# Substitutions in a minibinder for a DUF1579 domain-containing protein

The target is a DUF1579 domain-containing protein from Bacteroidota.

Target sequence: MKKITIIVCLLFNGLGANAQEEYYNANIKTQLKDLHVMVGSWEGTGWASNPKTREKMDFTQHEDISYALDSTIIIVKGKGTSNEKIIHDAFAVISNNPNGGYFMTSFLGDGKEGKYELVGSKGNYVWKIPTPQGQVIYTMQITEETWKEVGEFEMEGKRYPFFEMNLKKINN

Starting binder sequence: SDEELEDELMMLLVFAVVNLYGRHVNYDIEDLVDAFEELAEKAAGSKDKEIKRLIRLIAETIRALRE

Co-folded model of the target and the binder:
Amino acid sequence: MKKITIIVCLLFNGLGANAQEEYYNANIKTQLKDLHVMVGSWEGTGWASNPKTREKMDFTQHEDISYALDSTIIIVKGKGTSNEKIIHDAFAVISNNPNGGYFMTSFLGDGKEGKYELVGSKGNYVWKIPTPQGQVIYTMQITEETWKEVGEFEMEGKRYPFFEMNLKKINN
Amino acid sequence: SDEELEDELMMLLVFAVVNLYGRHVNYDIEDLVDAFEELAEKAAGSKDKEIKRLIRLIAETIRALRE
Repeated sequence: MKKITIIVCLLFNGLGANAQEEYYNANIKTQLKDLHVMVGSWEGTGWASNPKTREKMDFTQHEDISYALDSTIIIVKGKGTSNEKIIHDAFAVISNNPNGGYFMTSFLGDGKEGKYELVGSKGNYVWKIPTPQGQVIYTMQITEETWKEVGEFEMEGKRYPFFEMNLKKINN
Repeated sequence: SDEELEDELMMLLVFAVVNLYGRHVNYDIEDLVDAFEELAEKAAGSKDKEIKRLIRLIAETIRALRE
């Protein structure tokens, strides 16, 4: 009786331990390591075009970026304000793309959502949103201390900038 | 000029498309409509095919924004 109980407990604990050790996909964790540079909290300013005046509208941006599911995904929370009004509020997940690069699955407080490709390496990343007329392109340059991002619309081989932000990592 | 008007229409198309599909911007739809009505009036006498195409694309994008 005690020997059978011990064997059952050891087998159950052994299965649990082996399952825990191999549960999280090691290849996905390795692929996400390149994105470690973006993990942390960020704050800074940006501008976007004002459609009525053609002038720049300044805004303040905050980004909180963290690992989840034992570094197999990255959670992105971004919030932008201008004159104390929310102009951007987003929750996104970055995940591995088995065909290369990553996916960005995004949900915004204004009701927009989508899953898009994110590509790049070593702090230089590009995220694209296809449209009927062309594509929206976000180009990111990220170091350990700085994050620059530019938004452009591309149509028929021409690019039209509409957005830029410059963030610094918040030290705690 | 037709070139200047085409550039203004292109930028308005950019703002409308980015408002519909993009991130980090949330323009007031009425501001887009007001800008479009002003440029459409300037374009009323134009026979330029590109100006007419841009007006159609902007109108379609604004309609999609108003759904």

All structures and binding outcomes here are computed predictions, and none comes from an experiment.

## V14W and F15D

In the binder's first helix, V14 rests against target F153 and Y160, and F15 against target S49, P51 and R54. Do V14W and F15D hurt binding?

Yes, predicted binding falls sharply. W14 keeps both aromatic neighbors, but D15 retains only P51. Tryptophan may be too bulky here, and aspartate probably replaces a broad nonpolar ring poorly.

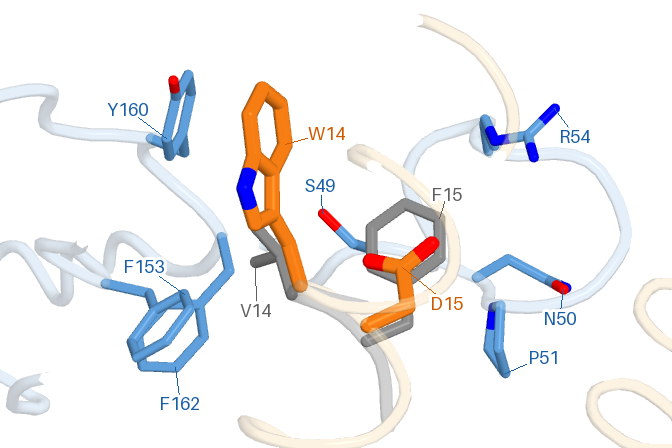
F15D and V14W near target S49, P51, R54, F153 and Y160, with old side chains in gray, new ones in orange and target residues in blue. Each close-up shows one of several predicted models, with close polar atoms joined by dashes; the description keeps to bonds found in a majority of the models.

## L20M and R53N

Binder L20 grazes target K112, while R53, in the third helix, forms a salt bridge with target E156. How does a design with L20M and R53N compare with the running best?

It is predicted to underperform. M20 remains marginal to the interface and N53 has no stable target partner, so the missing salt bridge is the likelier cause.

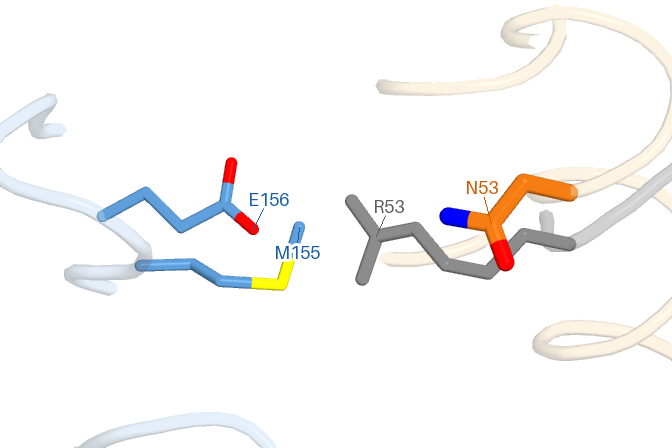
R53N beside target M155 and E156.

## E8S and Y27F

Binder E8 only brushes target R54. Loop residue Y27 lies against target S49 and P51 and hydrogen-bonds to the S49 backbone. With E8S and Y27F, would the binder hold on more firmly?

No, less firmly, according to the prediction. F27 keeps the packing but lacks the hydroxyl for that bond, and S8 loses touch with the target. Either loss could contribute.

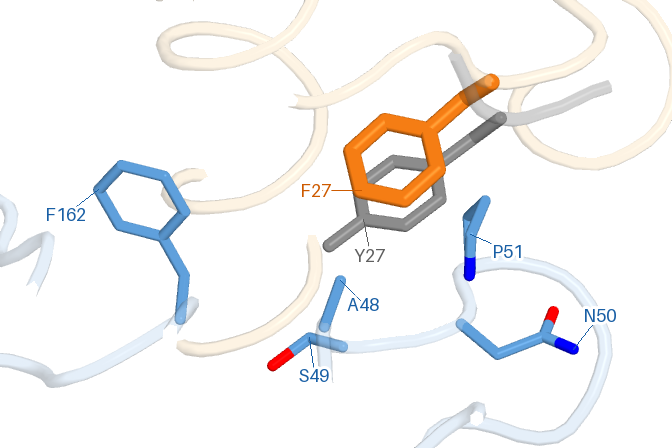
Y27F beside target S49, N50 and P51.

## V14Q and N26Q

Binder V14 sits against target F153 and Y160, and loop residue N26 skims target I87 and D110. Do V14Q and N26Q compromise binding?

Yes, the modelled loss is large. Q14 adds hydrogen bonds to the backbone of target Y160 and P161, and Q26 leans on D110, but binder G22 loses its backbone hydrogen bond to target K112. The longer side chains may unsettle the fit.

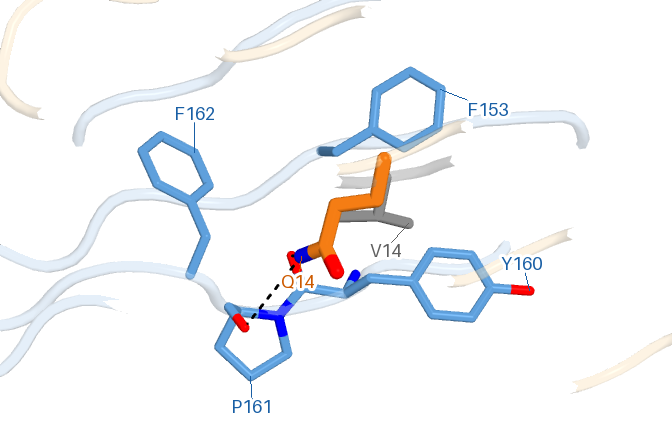
V14Q near target F153, Y160 and P161.

## H24T and T61K

Binder H24, in the loop, nestles among target H88, Y138, F163 and M165, with a backbone hydrogen bond to H88. Binder T61, in the third helix, hydrogen-bonds to target Q133. Do H24T and T61K hurt binding?

Yes, the prediction is far worse, and the binder cannot be placed reliably. With no contacts to interpret, it is only a guess that threonine underfills the histidine's pocket.

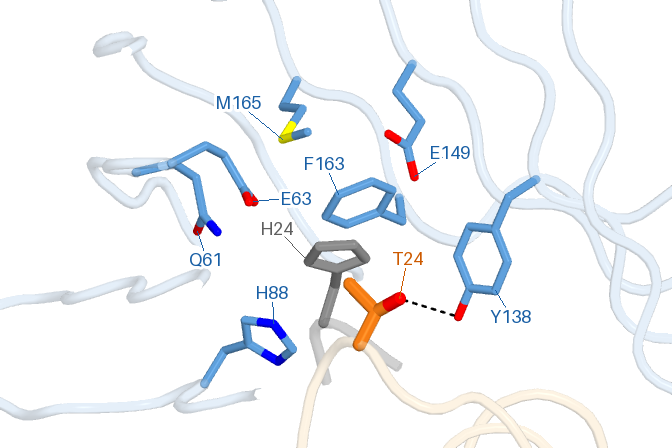
H24T with target H88, Y138, F163 and M165.

## V18L and R23L

Binder V18, in the first helix, touches target F162. Loop residue R23 lies along target L108, W127 and Y138, with a backbone hydrogen bond to Y138. How do V18L and R23L fare against the running best?

They are predicted to fare far worse. L18 adds target V136 and L23 keeps most of arginine's contacts, but binder H24 loses target H88 and M165. The added bulk at 18 or the branching at 23 may displace the loop.

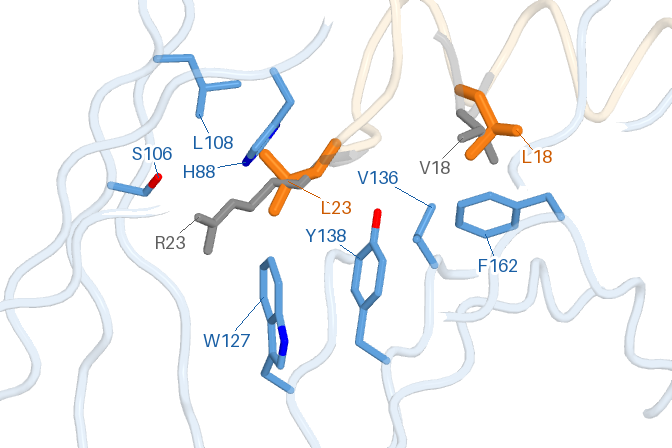
R23L and V18L among target H88, L108, W127, V136, Y138 and F162.

## M10Q and V14T

In the first helix, binder M10 covers target M155 and Y160, and V14 meets target F153 and Y160. Would M10Q and V14T give a firmer hold?

Yes, the predicted hold is firmer, and this design becomes the running best. Q10 touches only Y160, while T14 keeps both of valine's partners. Threonine preserves the small, branched shape, and polar groups may suit this edge of the interface, but the contacts do not explain the gain.

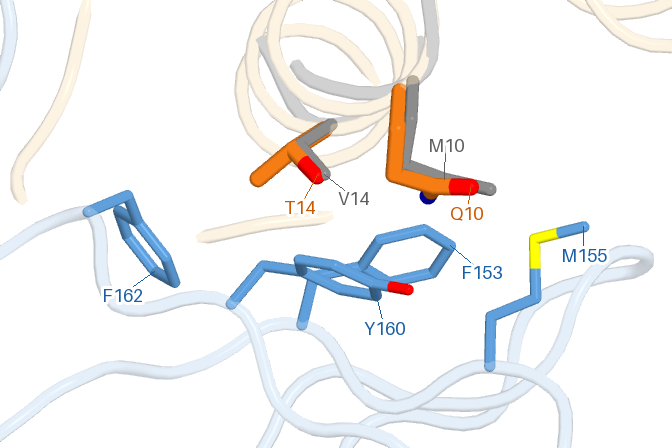
V14T and M10Q beside target F153, M155 and Y160.

## T14Q and L20F

Binder T14 now rests on target F153 and Y160, while L20 still grazes target K112. Do T14Q and L20F compromise binding?

Yes, severely in the prediction. F20 stays peripheral. Q14 trades F153 for target F162 and hydrogen-bonds to the backbone of target P161. Both designs with Q14 do badly, suggesting that its extra hydrogen bonding cannot replace a compact fit.

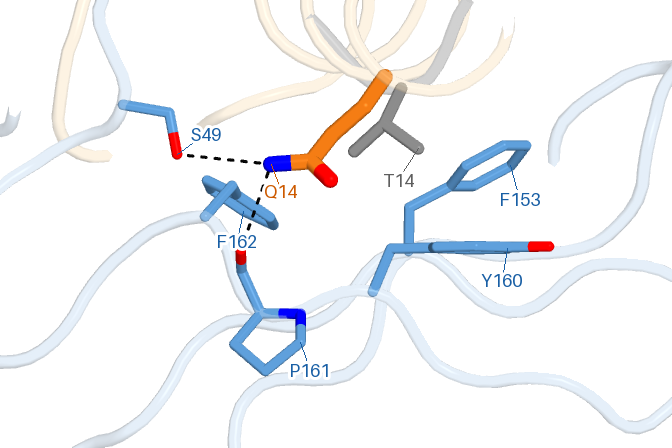
T14Q near target F153, Y160, P161 and F162.

## V17A and R23Q

Binder V17, in the first helix, meets target T131, Q133 and F153. In the running best, binder R23 hydrogen-bonds to target S106 and Y116 and lies along L108, W127 and Y138, close to the positive K112. Do V17A and R23Q hurt binding?

No, predicted binding is essentially unchanged, and the running best stays. A17 keeps only F153. Q23 retains the S106 bond, the backbone bond to Y138 and the packing against L108 and W127. Removing a positive charge near K112 may offset the lost contacts.

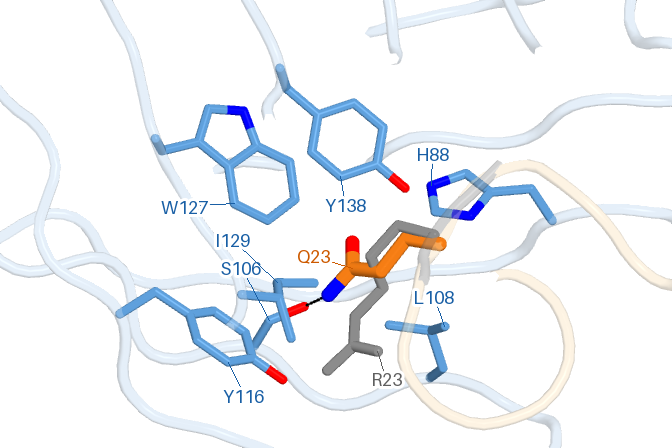
R23Q among target S106, L108, Y116, W127 and Y138.

## R23E and H24R

Binder R23 still lies along target L108 and W127 near K112, and binder H24 sits among target H88, Y138, F163 and M165. How do R23E and H24R compare with the running best?

They are predicted to outperform it, and both are carried forward. E23 keeps the bonds to target S106 and Y138 without placing a positive charge by K112. R24 forms salt bridges with target E63 and E149 while keeping the backbone bond to H88. Better charge matching is the likely reason, though each substitution's share is unknown.

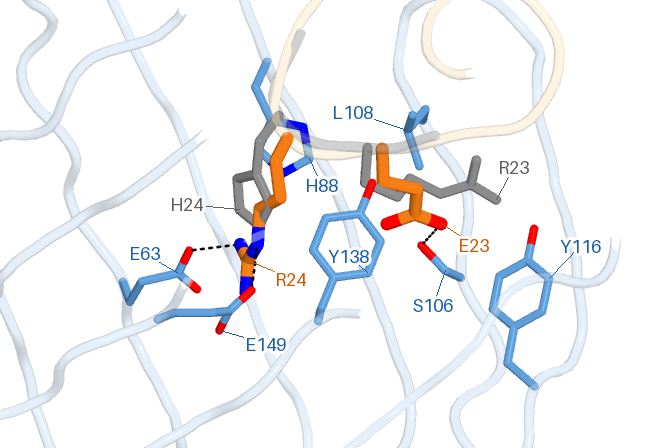
R23E and H24R with target E63, H88, S106, Y138 and E149.

## M11F and T14G

Binder M11, in the first helix, touches target Y160, and T14 now fits against target F153, Y160 and F162. With M11F and T14G, would the binder grip more tightly?

No, the computed grip is weaker. F11 adds target R54, but G14 makes only faint contact with F153. Glycine probably leaves a gap against the aromatic rings and may also loosen the helix.

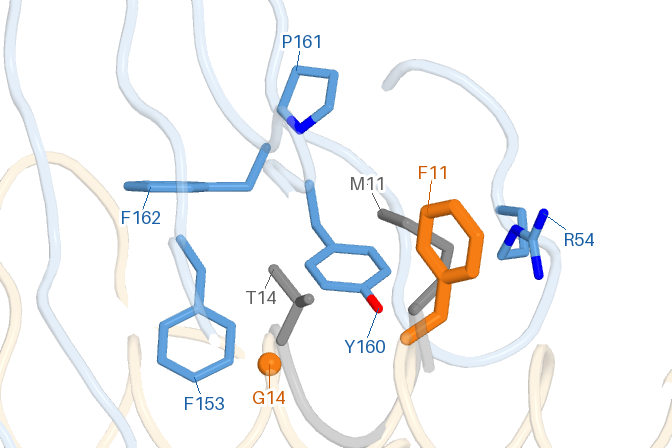
M11F and T14G near target R54, F153, Y160 and F162.

## E23Y and R24I

Binder E23 hydrogen-bonds to target S106 and Y138, and R24 pairs with target E63 and E149. Do E23Y and R24I compromise binding?

Yes, predicted binding is much poorer. Y23 spreads over more of the target, including K112, E113 and Y116, but loses the S106 bond, and I24 cannot form salt bridges. Wider packing apparently fails to make up for those polar interactions.

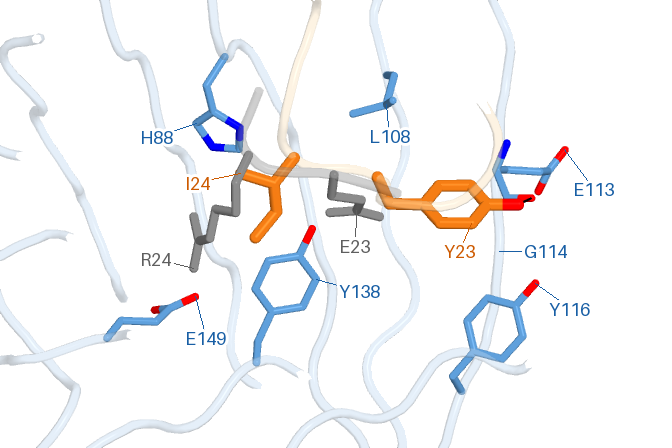
E23Y and R24I among target H88, L108, E113, Y116, Y138 and E149.

## Q10W and L39Y

Binder Q10 touches target Y160, while L39, in the second helix, has no lasting target contact. Do Q10W and L39Y hurt binding?

Yes, they lower predicted binding. W10 adds target M155 and K158, and Y39 reaches target R54, but binder D34 loses its salt bridge with target K52. The large rings may shift the helices, although the contacts give no clear explanation.

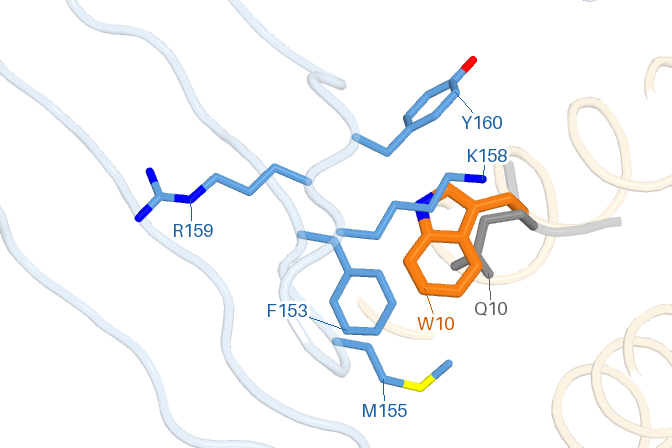
Q10W beside target M155, K158 and Y160.

## V18Y and R53Y

Binder V18 now fits against target V136 and F162, and R53 pairs with target E156. How does a design with V18Y and R53Y measure up to the running best?

It is expected to fall far short. Y18 adds target F153 and a hydrogen bond to target Y138, but binder V25 loses F162, and Y53 has no stable partner. Crowding at 18 and the missing salt bridge may both contribute.

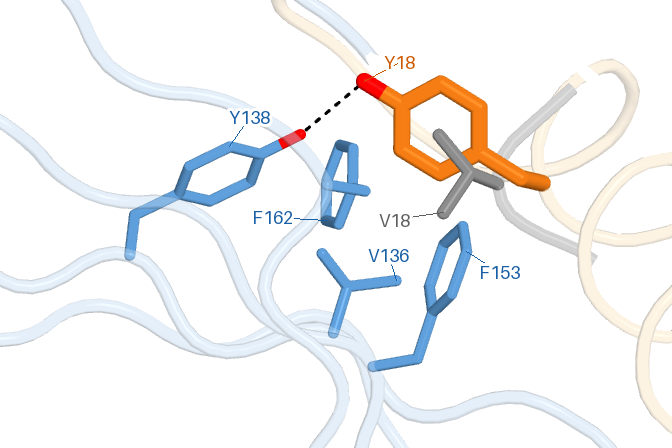
V18Y among target V136, Y138, F153 and F162.

## R24K and D34N

Binder R24 forms salt bridges with target E63 and E149, and D34, in the second helix, forms one with target K52. Would R24K and D34N make the binder hold on more firmly?

No, about as firmly as before in the prediction, so neither is kept. K24 retains the E63 bridge and the backbone bond to target H88, while N34 loses K52. Lysine seems an adequate substitute, and the K52 bridge looks dispensable.

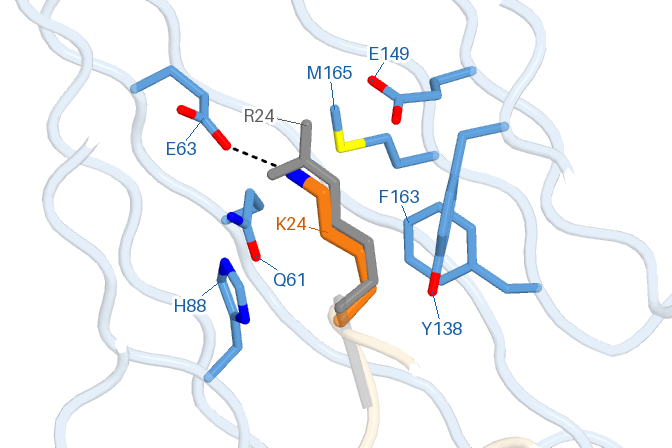
R24K with target E63, H88, Y138, E149 and F163.

## L13F and V25I

Binder L13, in the first helix, touches target M155, and loop residue V25 rests against target A48, F162 and F163. Do L13F and V25I compromise binding?

No, the design is predicted to match the running best, which stays in place. F13 adds target Q133 and F153, and I25 trades F162 for target F59. Both sites seem to accept a somewhat larger nonpolar side chain, with no net benefit.

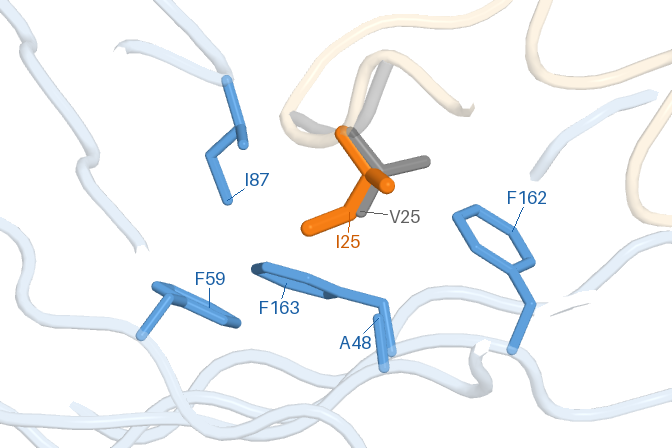
V25I among target A48, F59, F162 and F163.

## V17A and Y21L

Binder V17 meets target T131, Q133 and F153, and Y21, at the end of the first helix, lies against target T131 and P132. Do V17A and Y21L hurt binding?

Yes, the predicted drop is large. A17 keeps only F153, L21 leaves P132 for target I129 and V136, and binder N19 and G22 lose their backbone bonds to target K112. Since V17A was tolerated alongside R23Q, losing the tyrosine is the stronger suspect, though the pair may act together.

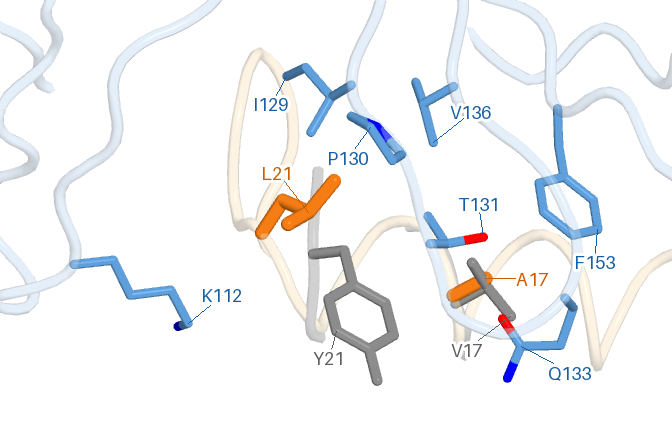
Y21L and V17A near target K112, I129, T131, V136 and F153.

## V18G and E23Q

Binder V18 sits against target V136 and F162, while E23 bonds to target S106 and Y138 and lies along L108 and W127. How do V18G and E23Q compare with the running best?

They are predicted to do far worse. Q23 keeps those contacts and adds others, but G18 hardly reaches F162, and binder V17 loses target T131 and Q133. Glutamine at 23 was tolerated earlier, so a cavity or a loosened helix at 18 is the likelier cause.

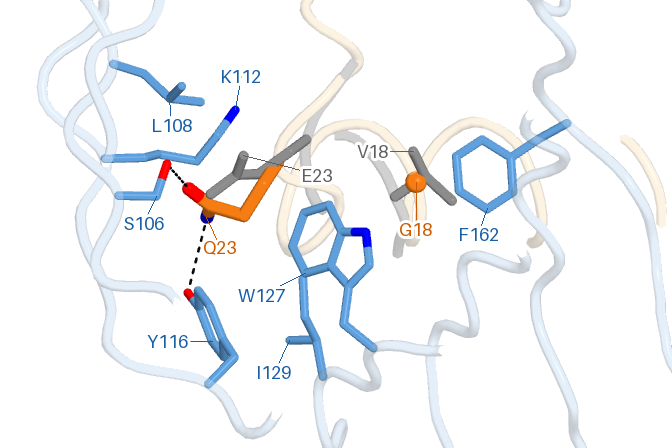
E23Q and V18G near target S106, L108, Y116, W127 and F162.

## The overall best design

The best design carries M10Q, V14T, R23E and H24R, and its predicted binding is far better than that of the starting binder.

Final binder sequence: SDEELEDELQMLLTFAVVNLYGERVNYDIEDLVDAFEELAEKAAGSKDKEIKRLIRLIAETIRALRE

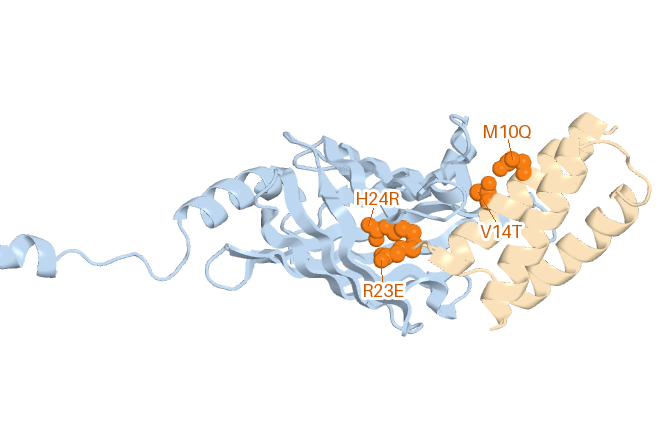
The final complex, with the target in pale blue, the binder in pale orange and side chains that differ from the start as orange spheres.

## What does this target want from a binder?

The predictions favor an interface carried by the binder's first helix and the loop after it, though paired substitutions make each position's role an inference. Against target F153, Y160 and F162, they favor small, branched side chains: threonine or valine at binder position 14, and valine at 18. Every design with a longer residue or glycine at either position does worse. Rings appear useful at binder F15 and Y21, against target P51 and P132 respectively, while glutamine serves at 10.

In the loop, the predictions favor a slender polar residue at binder position 23 that can bond to target S106, with glutamate in the best design. At 24 they favor arginine or lysine, reaching toward target E63 and E149, and at 25 valine or isoleucine. The backbone bonds to target H88, K112 and Y138 look worth preserving, as do binder Y27 and the salt bridge from binder R53 to target E156.

They disfavor short, branched residues at 24, leucine or tyrosine at 23, and bulk added merely for contact: several designs that reach new target residues are predicted to bind less well.